Substitutions in an antibody Fv against an HPt domain

The target is an HPt domain-containing protein from a Sphingobacteriales bacterium: MDDTLYAEEVFGNFLKQTEAEIMKLDDLANTGDIHKFRAQLHKIKPTFSLVGLSNLTHESEKLLSICDTSSDFDIILSQYKLWLLLARQWIPFAGEEYQRLQTYNQRQ

The starting Fv has heavy (HC) and light (LC) variable domains: VH: EVQLVESGGGLVQPGGSLRLSCAASGFTFGVNYIHWVRQAPGKGLEWVAYIFSGFSDKDYADSVKGRFTISADTSKNTAYLQMNSLRAEDTAVYYCARRGLNRDHPNYFYLEYWGQGTLVTVSS VL: DIQMTQSPSSLSASVGDRVTITCRASQDIDDNLAWYQQKPGKAPKLLIYSADSLQSGVPSRFSGSGSGTDFTLTISSLQPEDFATYYCQQGDYNSTTFGQGTKVEIK

Folding the sequences together gives this model.
Amino acid sequence: MDDTLYAEEVFGNFLKQTEAEIMKLDDLANTGDIHKFRAQLHKIKPTFSLVGLSNLTHESEKLLSICDTSSDFDIILSQYKLWLLLARQWIPFAGEEYQRLQTYNQRQ
Amino acid sequence: EVQLVESGGGLVQPGGSLRLSCAASGFTFGVNYIHWVRQAPGKGLEWVAYIFSGFSDKDYADSVKGRFTISADTSKNTAYLQMNSLRAEDTAVYYCARRGLNRDHPNYFYLEYWGQGTLVTVSS
Amino acid sequence: DIQMTQSPSSLSASVGDRVTITCRASQDIDDNLAWYQQKPGKAPKLLIYSADSLQSGVPSRFSGSGSGTDFTLTISSLQPEDFATYYCQQGDYNSTTFGQGTKVEIK
């Protein structure tokens, strides 16, 4: 299958946007606007699966559920901080895969 | 191939300022951790700071907090270390480095790629 | 903060010797331990990560062992190019500390 060119494009698009999207999420968490925070998290959640980070999709679903069932901003913020730590630990692996795809596709 | 090239070292008087640059290539800069590590002449390695892209996730060694600022410009694939209020004990070779990635332990920070270093001399 | 103590601080050895360097962490760090080699005027080079995992391109005479607080770097048969200073390092997410270094010199 020659889908590695498409995969490279998907990873490239993800990496171009992910820092800004997470910074927006962080700003929303710090202002306490739970509705906008939830909307932003819901927007970015599926992008993690596109780049093979299904664990972050799963963690995002857990955080969305907490947003839906809790009115306590301190609980949501503490869970967001744990989510952010995991995101920053795992997102670099999408960068590694992007570079591997670029190298592979250039040699074809 | 991953490459890191430091620049901006030189001679500066105590209390002065200097900005170091770390030009990066061969990896996706915006989603990686860049570290600064320094080594005083004849001494061991001392971690100085890190930045993860986005400028909001960074930290410093206690010895440099309030005096040094780490930053990055993703459009130039370059990290910076702004050093203010320099002291004689800041004299060192300054290396930039990128962490390795280990899927079994994504939270382990070890430094797989290193630049060749830039010398900062703080002398009255 | 986690303190990393190496011993010895220096040693003299001959080509062919088995060399052992130890590193002790002030608290349990699991296997989050790396070893570096540094020659004069050069950047450090990663040898071992995760206590016992050999970095690509590093000769098999280098090995690491340990977990918890006590770690060992072993050079099974010292070569002329192995005369250098060796550092251990632990790296938690927001904390990175190096040992003081061990200088390996020609006897």
């Amino acid at each position: 299958m020659d889908d590695t060119l498409y995969a490279e494009e998907v990873f490239g698009n993800f990496l171009k946007q992910t820092e800004a999207e997470i910074m927006k999420l962080d700003d929303l968490a710090n202002t306490g606007d739970i509705h906008k925070f939830r909307a932003q998290l819901h927007k970015i959640k599926p992008t993690f699966s596109l780049v093979g980070l299904s664990n972050l999709t799963h963690e995002s679903e857990k955080l969305l559920s907490i947003c839906d069932t809790s009115s306590d901003f301190d609980i949501i913020l503490s869970q967001y901080k744990l989510w952010l730590l995991l995101a920053r630990q795992w997102i670099p692996f999408a960068g590694e895969e992007y570079q591997r795809l670029q190298t592979y596709n250039q040699r074809q | 191939e991953v490459q890191l090239v430091e620049s901006g070292g030189g001679l500066v008087q105590p209390g002065g300022s200097l900005r170091l640059s770390c030009a990066a290539s061969g990896f996706t800069f915006g989603v990686n951790y860049i570290h600064w590590v320094r080594q005083a002449p004849g001494k061991g390695l001392e971690w100085v700071a890190y930045i993860f892209s986005g400028f909001s996730d960074k930290d410093y060694a206690d010895s440099v907090k309030g005096r040094f600022t780490i930053s990055a410009d993703t459009s130039k694939n370059t990290a910076y270390l702004q050093m203010n209020s320099l002291r004689a004990e800041d004299t060192a070779v300054y290396y930039c480095a990128r962490r390795g990635l280990n899927r079994d332990h994504p939270n382990y920070f070890y430094l797989e790629y290193w630049g060749q270093g830039t010398l900062v001399t703080v002398s009255s | 903060d986690i303190q990393m103590t190496q011993s010895p601080s220096s040693l003299s050895a001959s080509v062919g010797d088995r060399v052992t360097i130890t590193c002790r962490a002030s608290q349990d760090i699991d296997d989050n331990l790396a070893w570096y080699q540094q020659k004069p005027g050069k950047a450090p080079k990663l040898l071992i990560y995760s206590a016992d995992s050999l970095q690509s391109g590093v000769p098999s005479r280098f090995s690491g062992s340990g977990s918890g607080t006590d770690f060992t770097l072993t050079i099974s048969s010292l070569q002329p190019e192995d005369f250098a200073t060796y550092y251990c390092q632990q790296g938690d997410y927001n904390s990175t500390t190096f040992g003081q270094g061990t200088k390996v010199e020609i006897k």

The site is helical, with nonpolar L15, I91, P92 and F93 alongside charged E19, R88 and E96. The HC loops make most of the starting contacts. Binder residues are marked HC or LC and numbered sequentially along each chain; unmarked residues are the target's. None of these binders has been made or tested, and all structures and outcomes are computed.

What does HC F55E do in CDR-H2? Predicted affinity falls. The phenylalanine only grazes E19, and the variant has no reliable pose. A carboxylate near E19 may be repelled.

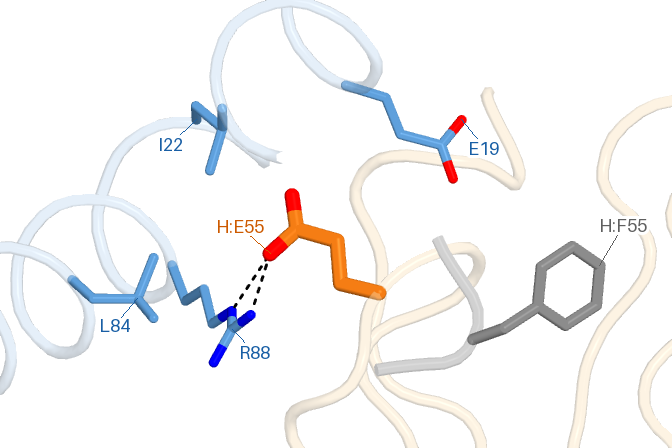
HC F55E near E19, I22, L84 and R88, with the old side chain gray, the new one orange and target residues blue. Only one of the repeated predictions is pictured each time, with dashes for its possible hydrogen bonds; the text follows the consensus of the predictions, so the two can differ.

How does HC F27N with HC F55Y fare? Predicted affinity drops. HC F27, in CDR-H1, hydrogen-bonds to Q99 through its backbone. Both substitutions add polarity, but the variant's placement is uncertain and neither can be singled out.

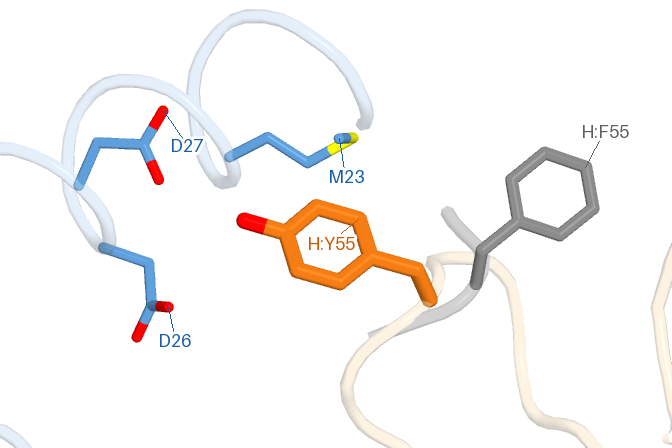
HC F55Y, overlaid on the earlier pose, with M23, D26 and D27.

What follows from HC V31D in CDR-H1? Predicted affinity falls. The valine rests against L15, I91 and P92. No dependable pose emerges for aspartate, whose charge probably suits this nonpolar patch poorly.

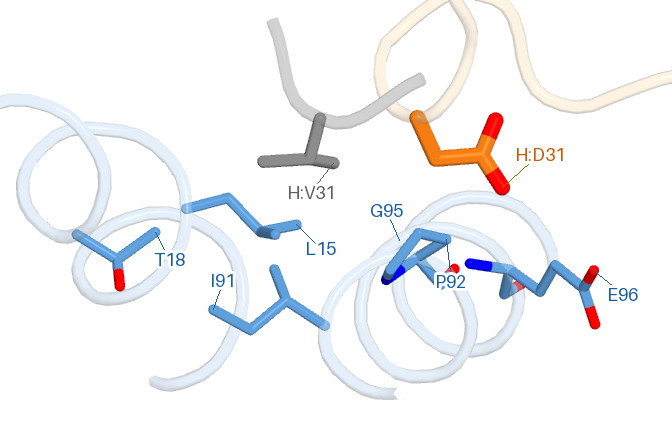
HC V31D with L15, I91 and P92.

What about HC L101Q with HC P106E in CDR-H3? The pair lowers predicted affinity. The leucine lies against P92, F93 and E96, and the proline against W90 and F93. The new pose is unresolved, but either polar replacement could weaken packing on these rings.

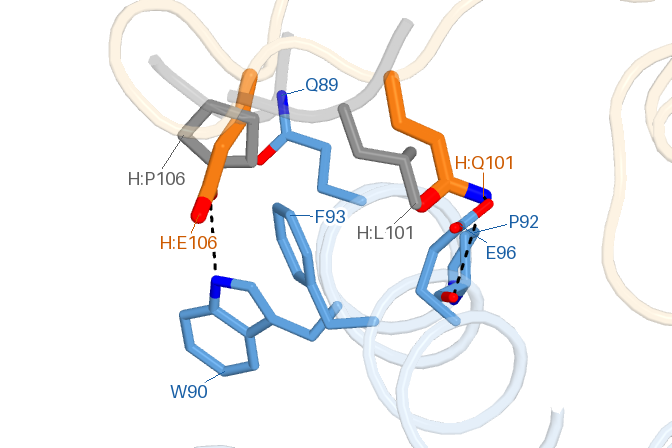
HC L101Q and HC P106E with W90, P92, F93 and E96.

What happens with HC G54L and HC L111F? Predicted affinity rises. In CDR-H2, glycine's backbone hydrogen bond to E19 gives way to leucine packing against E19, I22 and I91. HC F55 gains L84, while LC Y93 leaves L85. The added nonpolar contact may help, but position 111 in CDR-H3, with no steady target contact either way, could also contribute. Both substitutions enter the working design.

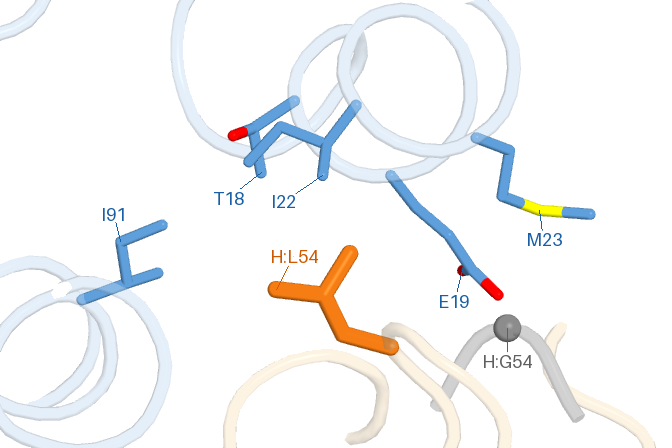
HC G54L with E19, I22 and I91.

How does the working design respond to HC F27A with HC R98K? Its predicted affinity falls. HC F27 now only brushes Q99, to which HC R98 of CDR-H3 hydrogen-bonds. With no trustworthy new pose, lost ring bulk and altered hydrogen bonding are both possible causes.

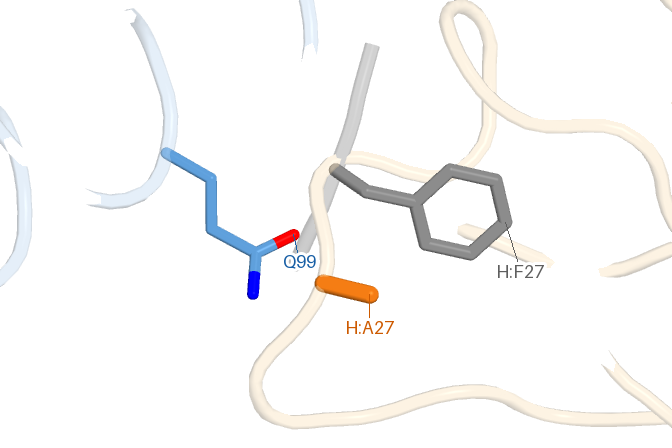
HC F27A with Q99.

What does HC L101I do? Predicted affinity falls sharply. Leucine fits against P92, F93 and E96, whereas the isoleucine variant cannot be placed with confidence. Isoleucine is similarly nonpolar but branches nearer the backbone, so shape probably matters here.

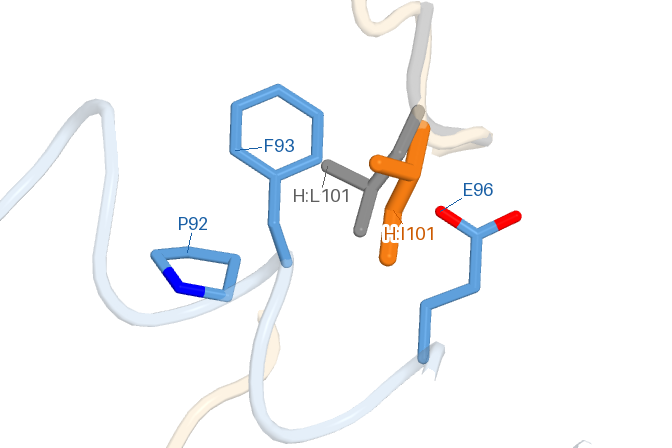
HC L101I with P92, F93 and E96.

What comes of HC N32H with HC Y108R? Predicted affinity goes up. In CDR-H1, histidine lightly touches P92, G95 and E96, where asparagine had no steady contact. Position 108 in CDR-H3 makes no steady contact before or after. HC Y33 gains R88, while HC P106 loses W90 and F93. Histidine's reach may help, though credit belongs to the pair, and both are carried forward.

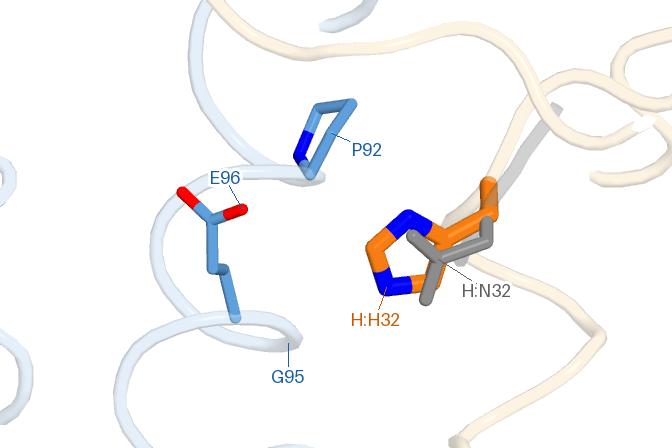
HC N32H with P92, G95 and E96.

How does HC L54E with HC D57S perform? There is a large fall in predicted affinity. The leucine packs against E19 and I91, and the CDR-H2 aspartate forms a salt bridge with R88. The new pose is uncertain, but placing an acid near E19 and removing R88's partner could each be costly.

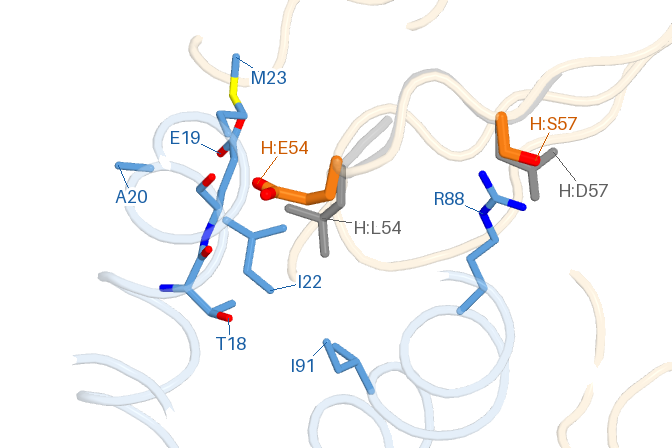
HC L54E and HC D57S, overlaid on the earlier pose, with E19, R88 and I91.

What is the effect of HC N102D in CDR-H3? Predicted affinity holds about level. Both side chains merely skim F93, which may explain why the charge is tolerated. The working design keeps asparagine.

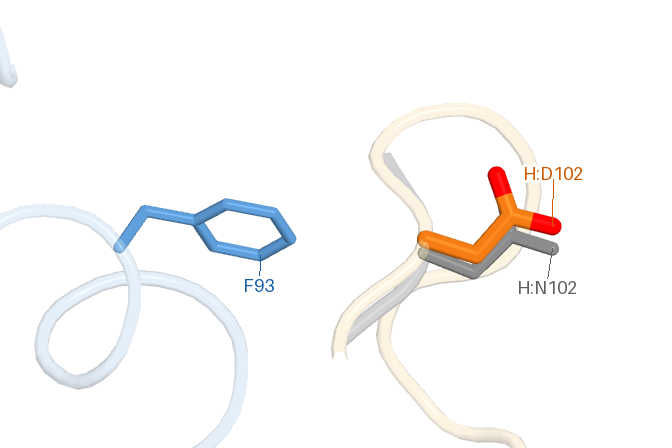
HC N102D with F93.

And HC F27R? Predicted affinity falls steeply, and no reliable pose is found. The phenylalanine's faint contact with Q99 hardly explains this. Since all three variants replacing it do worse, the ring may support CDR-H1 itself.

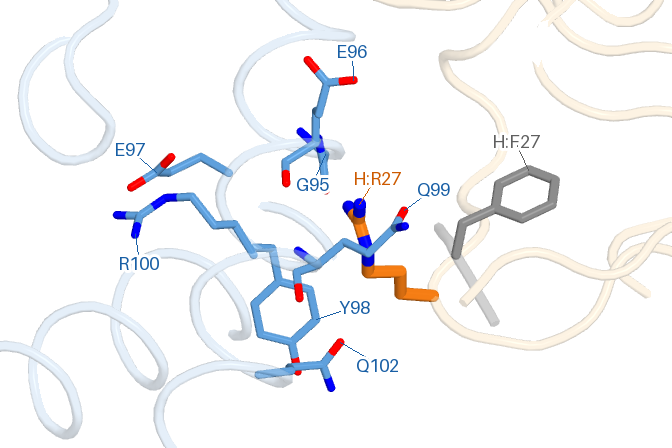
HC F27R, overlaid on the earlier pose, with E96, Q99 and R100.

What does HC L54F change? Predicted affinity stays much the same. The ring keeps E19 but trades I91 for T18. HC V31 gains P92 and HC P106 regains W90 and F93, while HC Y33 loses R88 and HC R98 its bond to Q99. These shifts may offset one another, and leucine stays.

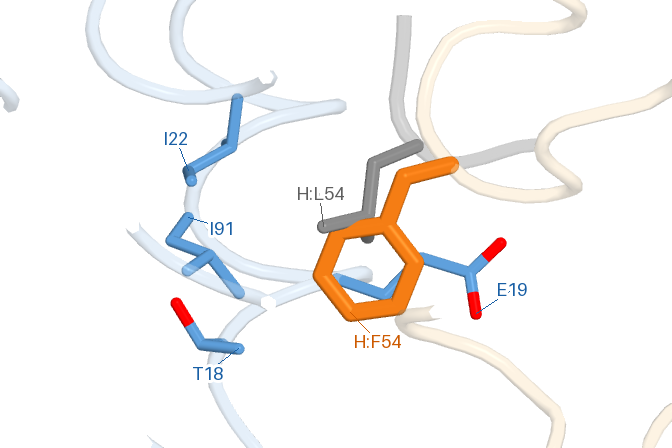
HC L54F with T18, E19, I22 and I91.

What happens when HC L54T accompanies HC L101I? Predicted affinity drops far below that of the working design. Both leucines pack on the target, and the variant lacks a dependable pose. HC L101I alone already caused a large fall, so threonine's effect is unknown.

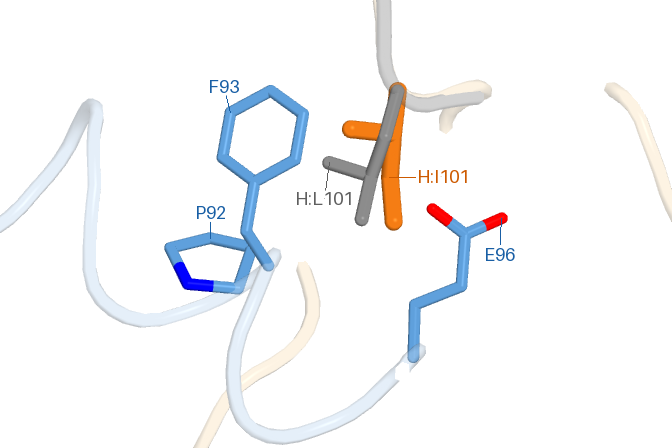
HC L101I with P92, F93 and E96.

How does HC Y113R in CDR-H3 fare? Predicted affinity falls a long way. Tyrosine grazes Q99, while arginine has no steady contact. HC Y33 loses R88 and HC R98 its bond to Q99, but HC L54F shed both without penalty, so the contacts leave the fall largely unexplained.

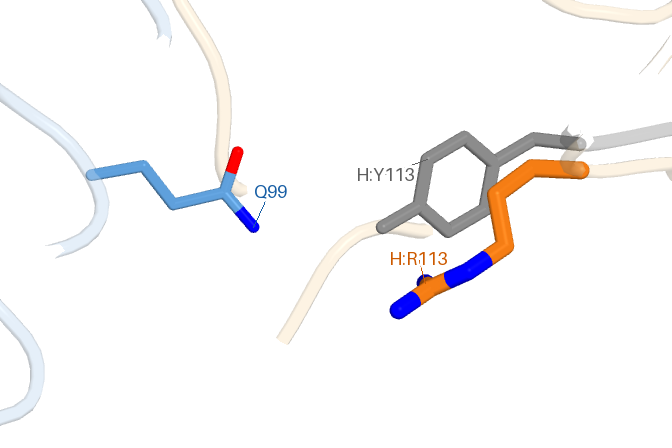
HC Y113R with Q99.

What results from HC Y33P in CDR-H1? Predicted affinity rises greatly. Tyrosine packs against R88, yet proline has no steady target contact. HC L54 gains T18 and HC P106 recovers W90 and F93, while HC V31 loses I91, HC F52 loses P92 and HC R98 its bond to Q99. The benefit may be indirect, with proline restraining the loop or freeing room. It joins the working design.

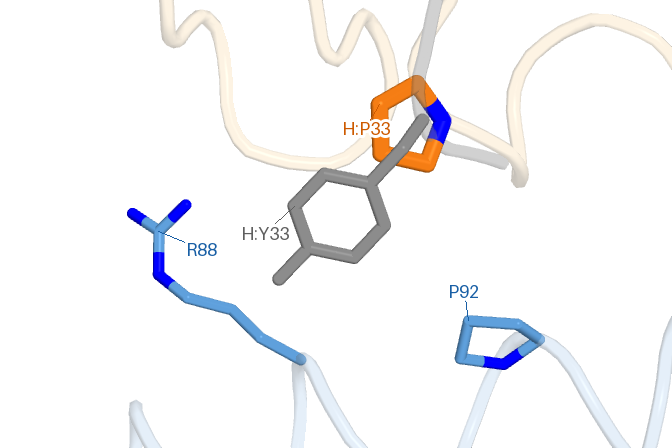
HC Y33P with R88 and P92.

What do HC F52I and HC S53R do in CDR-H2? Together they reduce predicted affinity. Isoleucine keeps the contact with R88, and arginine forms a salt bridge with E19, which serine scarcely reached. HC V31 trades L15 for I91, and HC P106 loses Q89. The new bridge may not repay the lost ring or shifted packing.

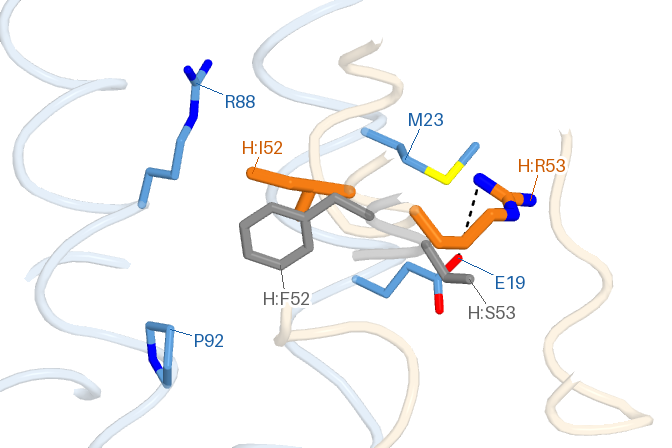
HC F52I and HC S53R with E19 and R88.

What does HC F55Y do alone? Predicted affinity falls markedly. Phenylalanine now nestles among I22, L84, A87 and R88. Tyrosine keeps those contacts and adds a hydrogen bond to the R88 backbone. Burying its hydroxyl may cost more than that bond returns, consistent with the earlier falls when this position became more polar.

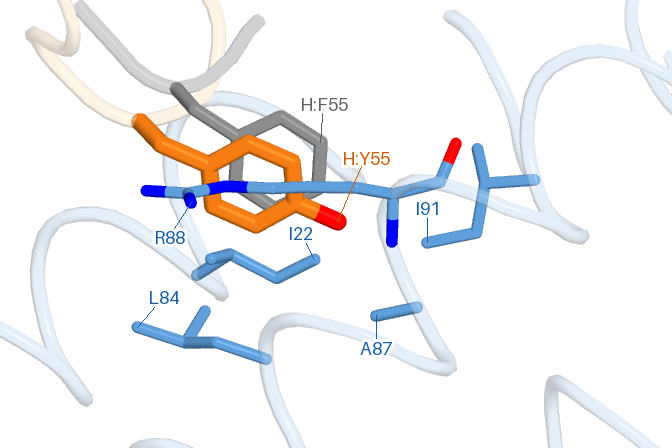
HC F55Y with I22, L84, A87 and R88.

How does HC S56V with HC N102M compare? Predicted affinity is essentially unchanged. In CDR-H2, valine loses serine's light touch on M23, while methionine only skims F93, as asparagine did. HC V31 gains I91, HC F52 gains P92 and HC N107 gains Q89, to no evident benefit. Neither substitution is kept.

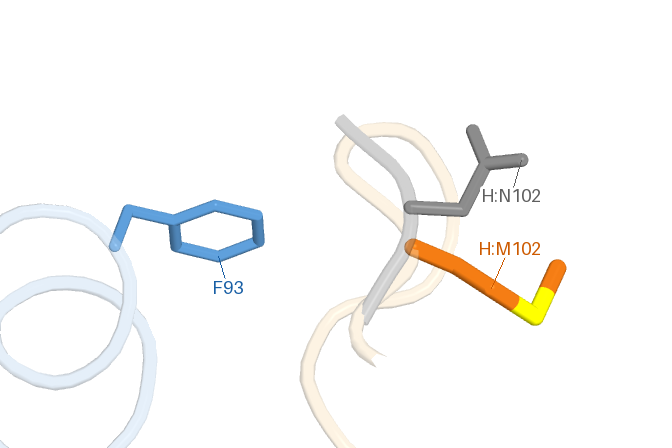
HC N102M with F93.

The best design carries HC N32H, HC Y33P, HC G54L, HC Y108R and HC L111F. Its predicted affinity is far above the start's, and its interface is modelled with moderate confidence.

Its sequence is: VH: EVQLVESGGGLVQPGGSLRLSCAASGFTFGVHPIHWVRQAPGKGLEWVAYIFSLFSDKDYADSVKGRFTISADTSKNTAYLQMNSLRAEDTAVYYCARRGLNRDHPNRFYFEYWGQGTLVTVSS VL: DIQMTQSPSSLSASVGDRVTITCRASQDIDDNLAWYQQKPGKAPKLLIYSADSLQSGVPSRFSGSGSGTDFTLTISSLQPEDFATYYCQQGDYNSTTFGQGTKVEIK

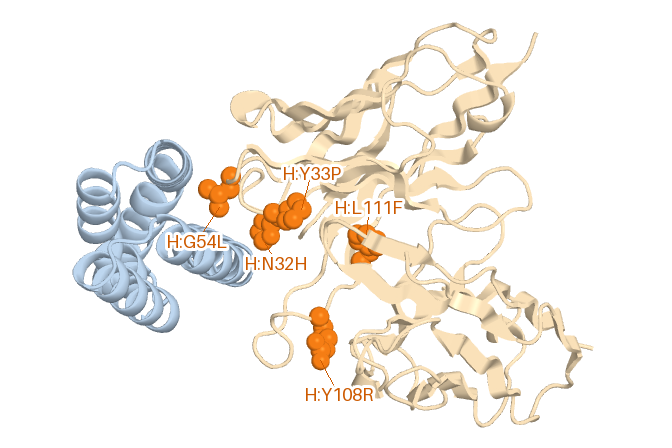
The final complex, with the target pale blue, the binder pale orange and side chains that differ from the start as orange spheres.

The predictions favor closely fitted nonpolar side chains: HC V31 on L15, leucine or phenylalanine at HC 54 beside T18 and E19, HC F55 among I22, L84, A87 and R88, and HC L101 on P92, F93 and E96. HC H32, HC F52, HC R103 and HC P106 extend the packing along the stretch from R88 to E96. Salt bridges join HC D57 to R88 and HC R98 to E96, though neither is tested alone. Proline is favored at HC 33, as is keeping the rings of HC F27 and HC Y113, despite little direct contact. HC 102 tolerates varied chemistry.

The predictions argue against acids at HC 31 or HC 55, and less directly at HC 54, as well as tyrosine at HC 55 and isoleucine at HC 101. On this surface, an extra hydrogen bond or salt bridge appears to count for less than a good fit.